# Fitting an antibody Fv to a bacterial DUF4258 protein

This site on a bacterial DUF4258 domain-containing protein posed a problem of mixed chemistry. Nonpolar side chains on its strands and loops lay among acidic and basic groups, so a binder had to cover greasy surface without leaving buried charges unpaired.

Target sequence: MECDTLEFSRHALMKMFTRGITVDDIRSIVNLGEIINDYPDDKPLPSALLLGFIDNKPLHVVLARDIQKKHCIIVTAYVPDIALWQADFKTRKQ

Starting Fv: VH: QVQLVQSGAEVKKPGASVKVSCKASGYTFTDYSIHWVRQAPGQGLEWMGYIVPKYQYTKYNEKFKGKATMTSDTSASTAYMELSSLRSDDTAVYYCARFDYSIYAMDYWGQGTTVTVSS VL: DIVMTQSPSTLSASVGDRVTITCKASQSVGKYLAWYQQKPGKAPKLLISDASKLQSGVPSRFSGSGSGTEFTLTISSLQPDDFATYFCQQANSTVYTFGQGTKLEIK

Computed backbone of the complex, before any changes:
Amino acid sequence: MECDTLEFSRHALMKMFTRGITVDDIRSIVNLGEIINDYPDDKPLPSALLLGFIDNKPLHVVLARDIQKKHCIIVTAYVPDIALWQADFKTRKQ
Amino acid sequence: QVQLVQSGAEVKKPGASVKVSCKASGYTFTDYSIHWVRQAPGQGLEWMGYIVPKYQYTKYNEKFKGKATMTSDTSASTAYMELSSLRSDDTAVYYCARFDYSIYAMDYWGQGTTVTVSS
Amino acid sequence: DIVMTQSPSTLSASVGDRVTITCKASQSVGKYLAWYQQKPGKAPKLLISDASKLQSGVPSRFSGSGSGTEFTLTISSLQPDDFATYFCQQANSTVYTFGQGTKLEIK
């Protein structure tokens, strides 16, 4: 994911605090993670769901991106619930 | 019809604060950002910053950090800008404008709110 | 910050004239350039986005061109309603700077 600037919504910071997710964890996933869902028609900005791993633990990161300016806003981050996601953490359970 | 209606003119003493409102109608409030622009008497337009209500994300022009605070109430489709520690050089017309990311421009503007700071 | 410089600062012209207003950016803004018209006591009105895209309801005598660092707004045949102040604005960076404005006056 190309992000020249990375900013955090207040919601994202609160969720990261309560979930023990650091800014460095998010930076790692933005740089090295996999885009598992892409939502180019989201308003006001296109959004994406990223998957990455920190110490072998899966994390999902939701970001909105101004693609032309490479400005990224972190919307939320969480550990994927195994009740909702397949073992690959990319596919929602039916 | 897209419409942005701002709160009325304000006269304040130095050191006071003011909160300007910008009520949006005629569109989905969370699909756009709201920008704030000031115009001092006889001067040009000066960009102050914006809020993205969907994310409660703000970006300020560095000049106005600590002076301006931008918030929104999504349930009321209303954006706010508060100016603190007012000085005489804060006297200006303050506009809100809707910003459309599909065209990267401010397509609809409020009528402006005149803030006058006098001793 | 990207500085936007307009020229001229003031332009005197007559009804029917062709006029051109220039906007220069201190660094490339691609095509992320808008033009606004402002009449005294009124809010600005968007005329052109994306350097050249005319907005709905704007007369076809208005046109915009340019990319990178140099942009023009052209009015092909001035009408009385066109005497106003014109601003360019870059939307390439996250700090959305305006030009200083060009006042178009009747000669």

Numbering is sequential along each chain. All structures and binding effects here are computed estimates that await experimental confirmation.

In the starting design, the first reference, CDR-H2 lay across target Pro44, Ala64, Ile73 and Val75. CDR-H3 met target Pro44 and Leu45 and, together with VL, the stretch from Asp66 to Lys69.

## 1. VH Tyr57 to Arg and VH Tyr104 to Phe

Changing VH Tyr57 to Arg and VH Tyr104 to Phe was flagged as a predicted affinity loss. Tyr57 in CDR-H2 had rested on target Glu7 and Ile73, while Tyr104 in CDR-H3 had hydrogen-bonded to target Asp66. The variant could not be placed reliably, and the loss of either ring packing or the hydroxyl might have contributed.

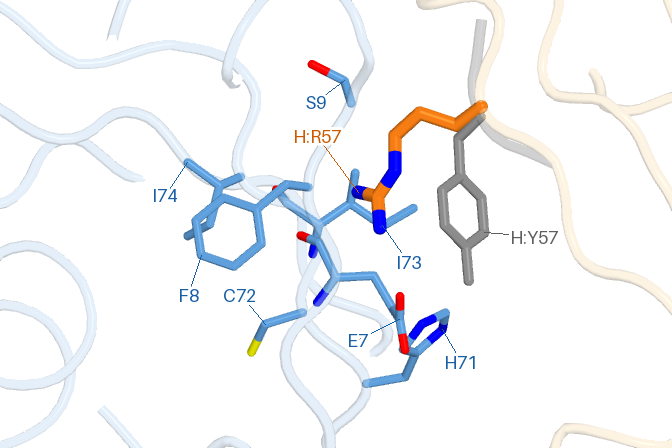
VH Tyr57 to Arg is overlaid on the reference pose near target Glu7 and Ile73, with the old side chain gray, the new one orange and target residues blue. Dashes in these pictures mark polar contacts in a single prediction; the discussion ignores those that don't recur across predictions.

## 2. VH Tyr32 to Leu

For VH Tyr32 to Leu, the computed effect on binding was unfavorable. This CDR-H1 tyrosine had only grazed target Pro44, and the variant's pose was uncertain. So slight a contact explained little, although the ring may have supported the neighboring loops.

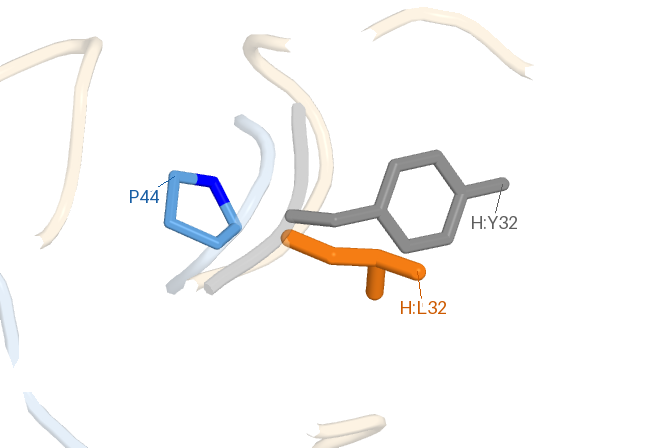
VH Tyr32 to Leu is shown beside target Pro44.

## 3. VH Tyr101 to Val and VL Thr94 to Arg

On VH Tyr101 to Val with VL Thr94 to Arg, the predicted binding verdict was strongly unfavorable. Tyr101 in CDR-H3 had covered target Pro44 and Leu45, and Thr94 in CDR-L3 had leaned on target His71. No dependable pose emerged. Valine may have been too short or arginine too bulky, but their effects could not be separated.

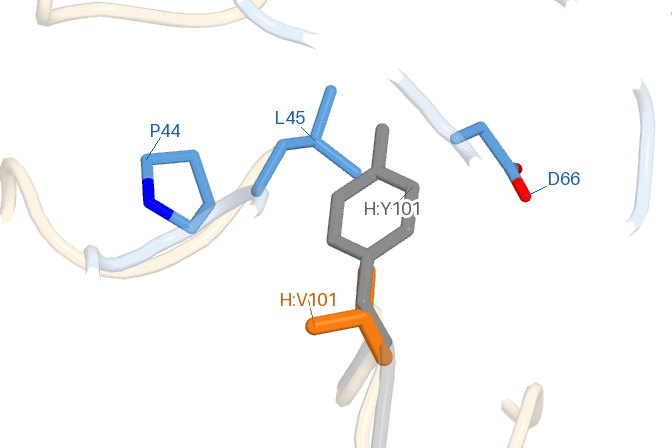
VH Tyr101 to Val is overlaid on the reference pose near target Pro44, Leu45 and Asp66.

## 4. VH Tyr55 to Trp and VH Tyr57 to Asp

With VH Tyr55 changed to Trp and VH Tyr57 to Asp, modelled binding was far worse. Tyr55 in CDR-H2 had fitted against target Pro44, Ala64 and Val75, and Tyr57 against target Glu7 and Ile73. The new arrangement was unresolved. Tryptophan could have crowded the nonpolar patch, and aspartate could have been repelled by the target's glutamate.

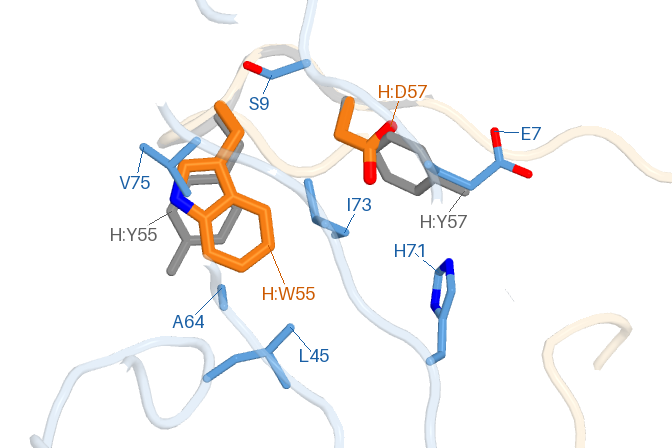
VH Tyr55 to Trp and Tyr57 to Asp are overlaid on the reference pose near target Glu7, Ala64, Ile73 and Val75.

## 5. VH Asp31 to Tyr and VH Tyr50 to Ala

The pairing of VH Asp31 to Tyr with VH Tyr50 to Ala was flagged as a large predicted affinity loss. Asp31 in CDR-H1 had lain against target Lys43, while Tyr50 in CDR-H2 had merely brushed target His71. With no trustworthy pose, lost charge complementarity and a cavity left by alanine both remained possible causes.

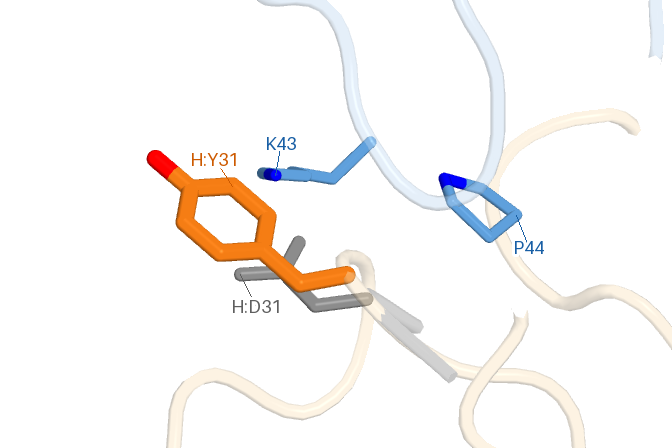
VH Asp31 to Tyr is shown with target Lys43 and Pro44.

## 6. VH Tyr104 to Phe

Taken alone, VH Tyr104 to Phe had a strongly unfavorable computed effect on binding. The tyrosine had packed against target Asp66 and Lys69 and hydrogen-bonded to the aspartate. The variant had no reliable pose, but phenylalanine lacks only the hydroxyl, which suggested that this bond mattered. The contacts did not explain why the double substitution in round 1 cost less.

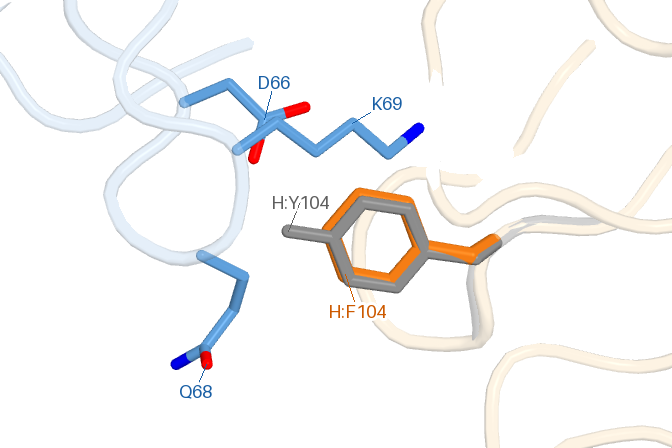
VH Tyr104 to Phe is overlaid on the reference pose near target Asp66, Gln68 and Lys69.

## 7. VH Tyr57 to Phe

For VH Tyr57 to Phe, the predicted binding verdict was strongly favorable. The ring kept its contacts with target Glu7 and Ile73 and also reached Phe8 and Ser9. Unlike that of VH Tyr104, this hydroxyl had no evident partner on the target, so removing it probably let the ring settle closer at a lower cost in displaced water. The variant became the reference.

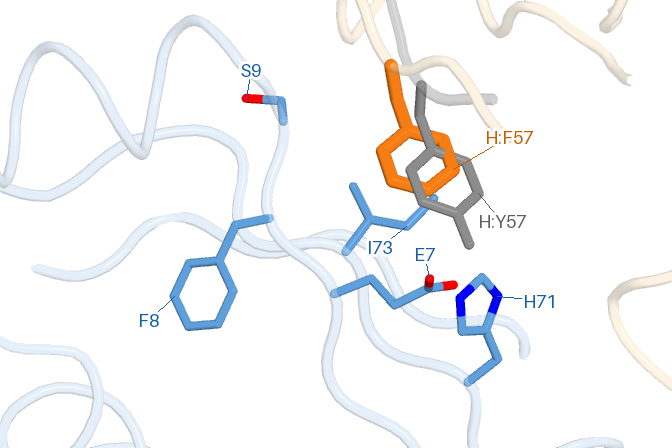
VH Tyr57 to Phe is shown among target Glu7, Phe8, Ser9 and Ile73.

## 8. VH Thr58 to Glu

Under VH Thr58 to Glu, modelled binding was better. Threonine at this CDR-H2 position had made no lasting contact, whereas glutamate formed a salt bridge with Arg10 on a target helix. Its greater length and negative charge apparently extended the interface to that basic group. The substitution was carried forward alongside VH Phe57.

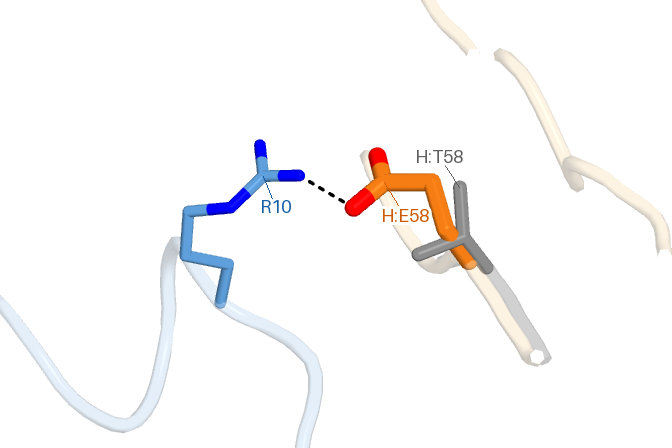
VH Thr58 to Glu is shown with target Arg10.

## 9. VH Phe99 to His and VL Tyr32 to Thr

Together, VH Phe99 to His and VL Tyr32 to Thr were flagged as a predicted affinity gain. Position 99 in CDR-H3 had no persistent target contact before or after. Tyr32 in CDR-L1 had hydrogen-bonded to target Gln68 and packed against Lys69, but threonine only skimmed Gln68. Elsewhere, VH Phe57 gained contact with target His71.

A small shift in seating might have outweighed the lost bond, but the contacts gave no clear explanation, and neither substitution could be credited alone. Both entered the reference.

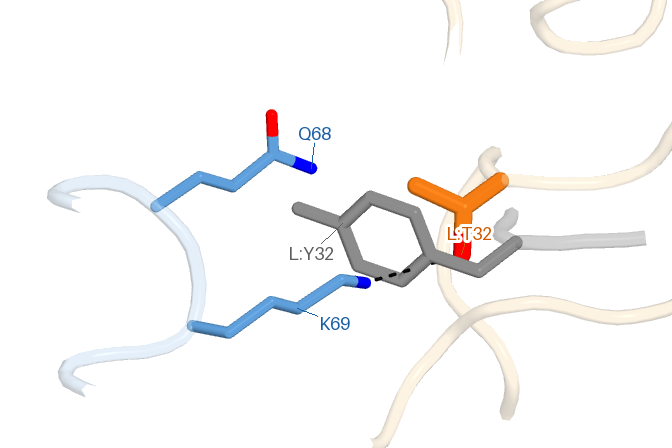
VL Tyr32 to Thr is shown beside target Gln68 and Lys69.

## 10. VL Asn92 to Lys

The computed effect of VL Asn92 to Lys on binding was neutral. Both residues at this CDR-L3 position made only glancing contact with target Lys69. The added positive charge could presumably stay in solvent, away from the target's lysine. The reference kept asparagine.

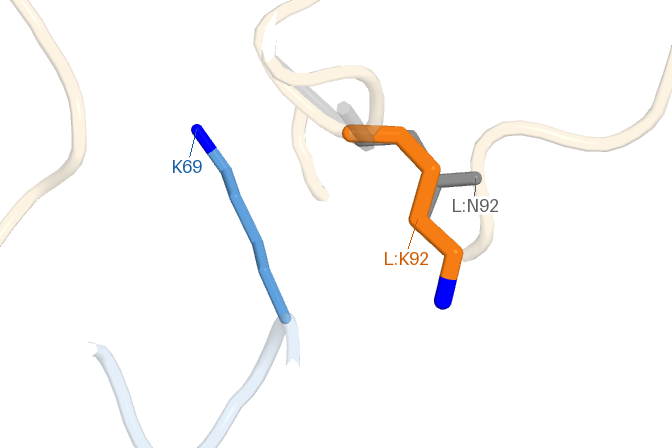
VL Asn92 to Lys is shown near target Lys69.

## 11. VH Tyr101 to Leu and VH Tyr104 to Arg

On VH Tyr101 to Leu with VH Tyr104 to Arg, the predicted binding verdict was strongly unfavorable. Leu101 held target Leu45 but lost Pro44. Arg104 replaced the hydrogen bond to target Asp66 with a salt bridge and hydrogen-bonded to Gln68, yet brought its positive charge close to Lys69. VH Phe57 also lost target His71. Repulsion and reduced packing plausibly outweighed the new bonds, although each substitution's share was unknown.

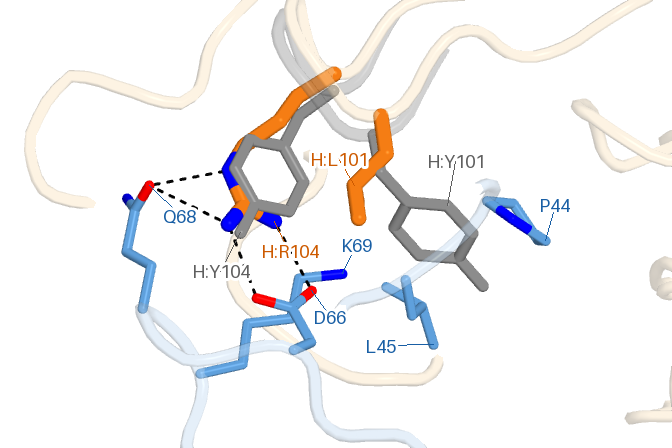
VH Tyr101 to Leu and Tyr104 to Arg are shown with target Pro44, Leu45, Asp66, Gln68 and Lys69.

## 12. VH Tyr32 to Phe

Under VH Tyr32 to Phe, modelled binding was essentially unaffected. Either ring lightly brushed target Pro44. Set beside the loss with leucine in round 2, this suggested that aromatic shape mattered here while the hydroxyl was dispensable. Tyrosine stayed in the reference.

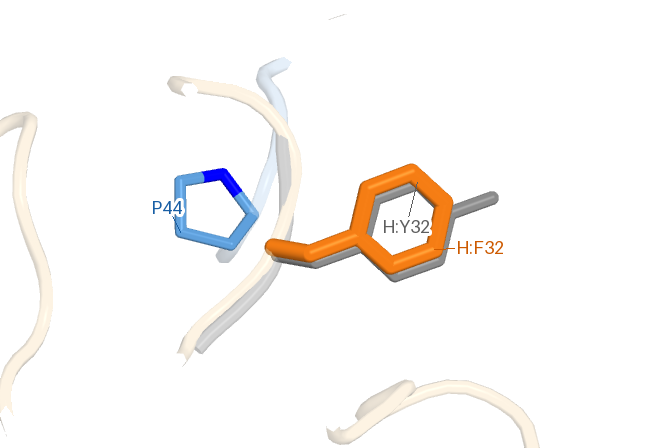
VH Tyr32 to Phe is shown beside target Pro44.

## 13. VL Asn92 to Asp

VL Asn92 to Asp was flagged as making little difference to predicted affinity. Like asparagine, aspartate scarcely reached target Lys69, and no salt bridge appeared. Since opposite charges had now fared alike, the position seemed too peripheral for charge to count. The substitution was not kept.

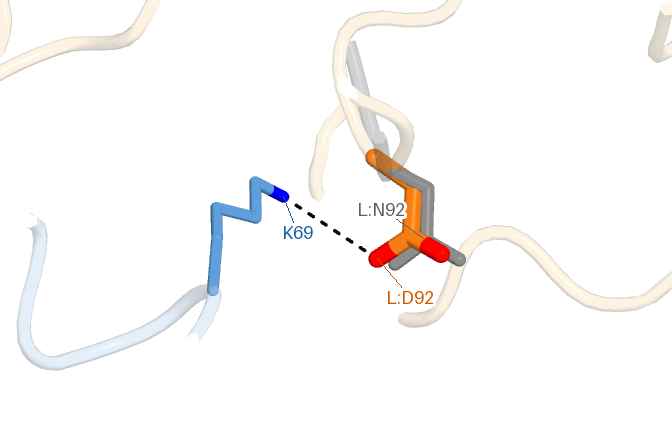
VL Asn92 to Asp is shown near target Lys69.

## 14. VH Phe57 to Leu

For VH Phe57 to Leu, the computed effect on binding was unfavorable. Leucine retained target Glu7 and Ile73 but gave up Ser9 and His71. In addition, VH Tyr55 lost its hydrogen bond to the backbone of target Leu45, and VH Lys59 its salt bridge with target Glu7. New packing of VL Thr32 against target Lys69 did not compensate. The broad, flat ring appeared to seat CDR-H2 better than a branched nonpolar chain could.

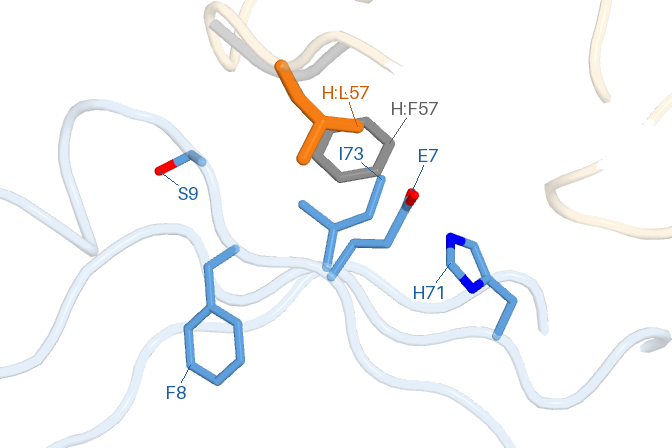
VH Phe57 to Leu is shown among target Glu7, Ser9, His71 and Ile73.

## 15. VH Thr30 to Val

On VH Thr30 to Val, the predicted binding verdict was neutral. Both side chains sat in CDR-H1 at the fringe of target Lys43 and Pro44. Exchanging a hydroxyl for a methyl preserved the branched shape, and polarity seemed to matter little at this rim. The reference was unchanged.

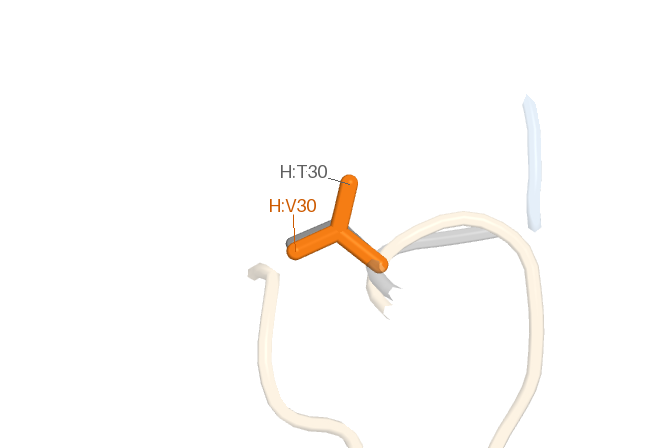
VH Thr30 to Val is shown with no target residue near enough to be drawn.

## 16. VH Tyr55 to Asn

Under VH Tyr55 to Asn, modelled binding was far worse. In the reference, the tyrosine nestled against target Pro44, Ala64, Ile73 and Val75. Its hydroxyl bonded to the backbone of target Leu45, and its own backbone to target Ser9. The variant could not be positioned with confidence, but asparagine was probably too short and polar to cover the patch or reach across it.

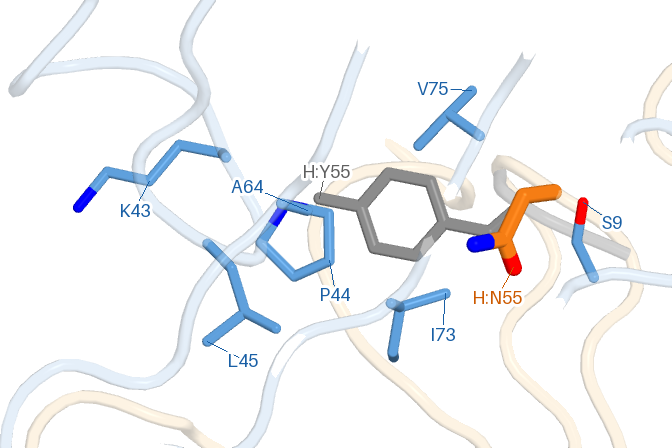
VH Tyr55 to Asn is overlaid on the reference pose near target Pro44, Leu45, Ala64, Ile73 and Val75.

## 17. VH Tyr55 to Leu and VH Lys59 to His

Combining VH Tyr55 to Leu with VH Lys59 to His was flagged as a large predicted affinity loss. Of the tyrosine's partners, leucine kept only target Ile73. His59, also in CDR-H2, offered target Glu7 a hydrogen bond in place of a salt bridge, and VH Phe57 lost target His71. Nonpolar character alone seemed insufficient at position 55, though the lost charge pair may also have contributed.

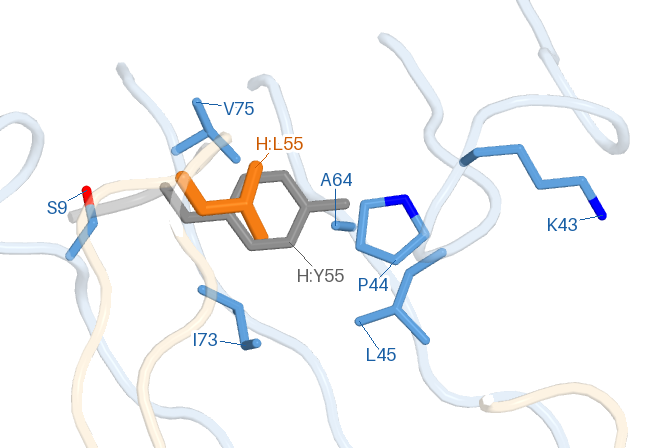
VH Tyr55 to Leu is shown with target Pro44, Leu45, Ala64, Ile73 and Val75.

## The resulting design and the site's preferences

The best design overall was the reference set in round 9, whose predicted binding was far better than that of the start. It carried VH Tyr57 to Phe, Thr58 to Glu and Phe99 to His, together with VL Tyr32 to Thr, and its interface was modelled with confidence.

Final Fv: VH: QVQLVQSGAEVKKPGASVKVSCKASGYTFTDYSIHWVRQAPGQGLEWMGYIVPKYQFEKYNEKFKGKATMTSDTSASTAYMELSSLRSDDTAVYYCARHDYSIYAMDYWGQGTTVTVSS VL: DIVMTQSPSTLSASVGDRVTITCKASQSVGKTLAWYQQKPGKAPKLLISDASKLQSGVPSRFSGSGSGTEFTLTISSLQPDDFATYFCQQANSTVYTFGQGTKLEIK

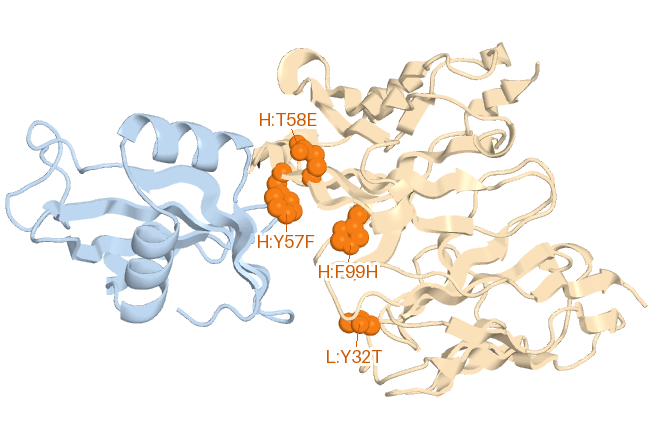
The whole final complex is shown with the target pale blue, the binder pale orange and the side chains that differ from the start as orange spheres.

The predictions favored an interface carried by aromatic residues of CDR-H2 and CDR-H3. Tyrosine suited VH 55, where it covered the nonpolar patch and bonded to the target backbone, and VH 104, where its hydroxyl met target Asp66. Phenylalanine suited VH 57, where packing was the apparent role. VH Tyr101 over target Pro44 and Leu45 also seemed worth keeping, although it was changed only in combination.

Around these rings, the models favored complementary charges: VH Glu58 facing target Arg10 and, on less direct evidence, VH Lys59 facing target Glu7. They also preferred an aromatic residue at VH 32, and supported VH His99 and VL Thr32 as a pair. VH 30 and VL 92 tolerated the substitutions tried.

The choices predicted to be best avoided were shrinking the central rings, removing a hydroxyl that bonds to target Asp66, and, as the paired substitutions suggested, replacing a ring with a charge that matches nearby target Glu7 or Lys69.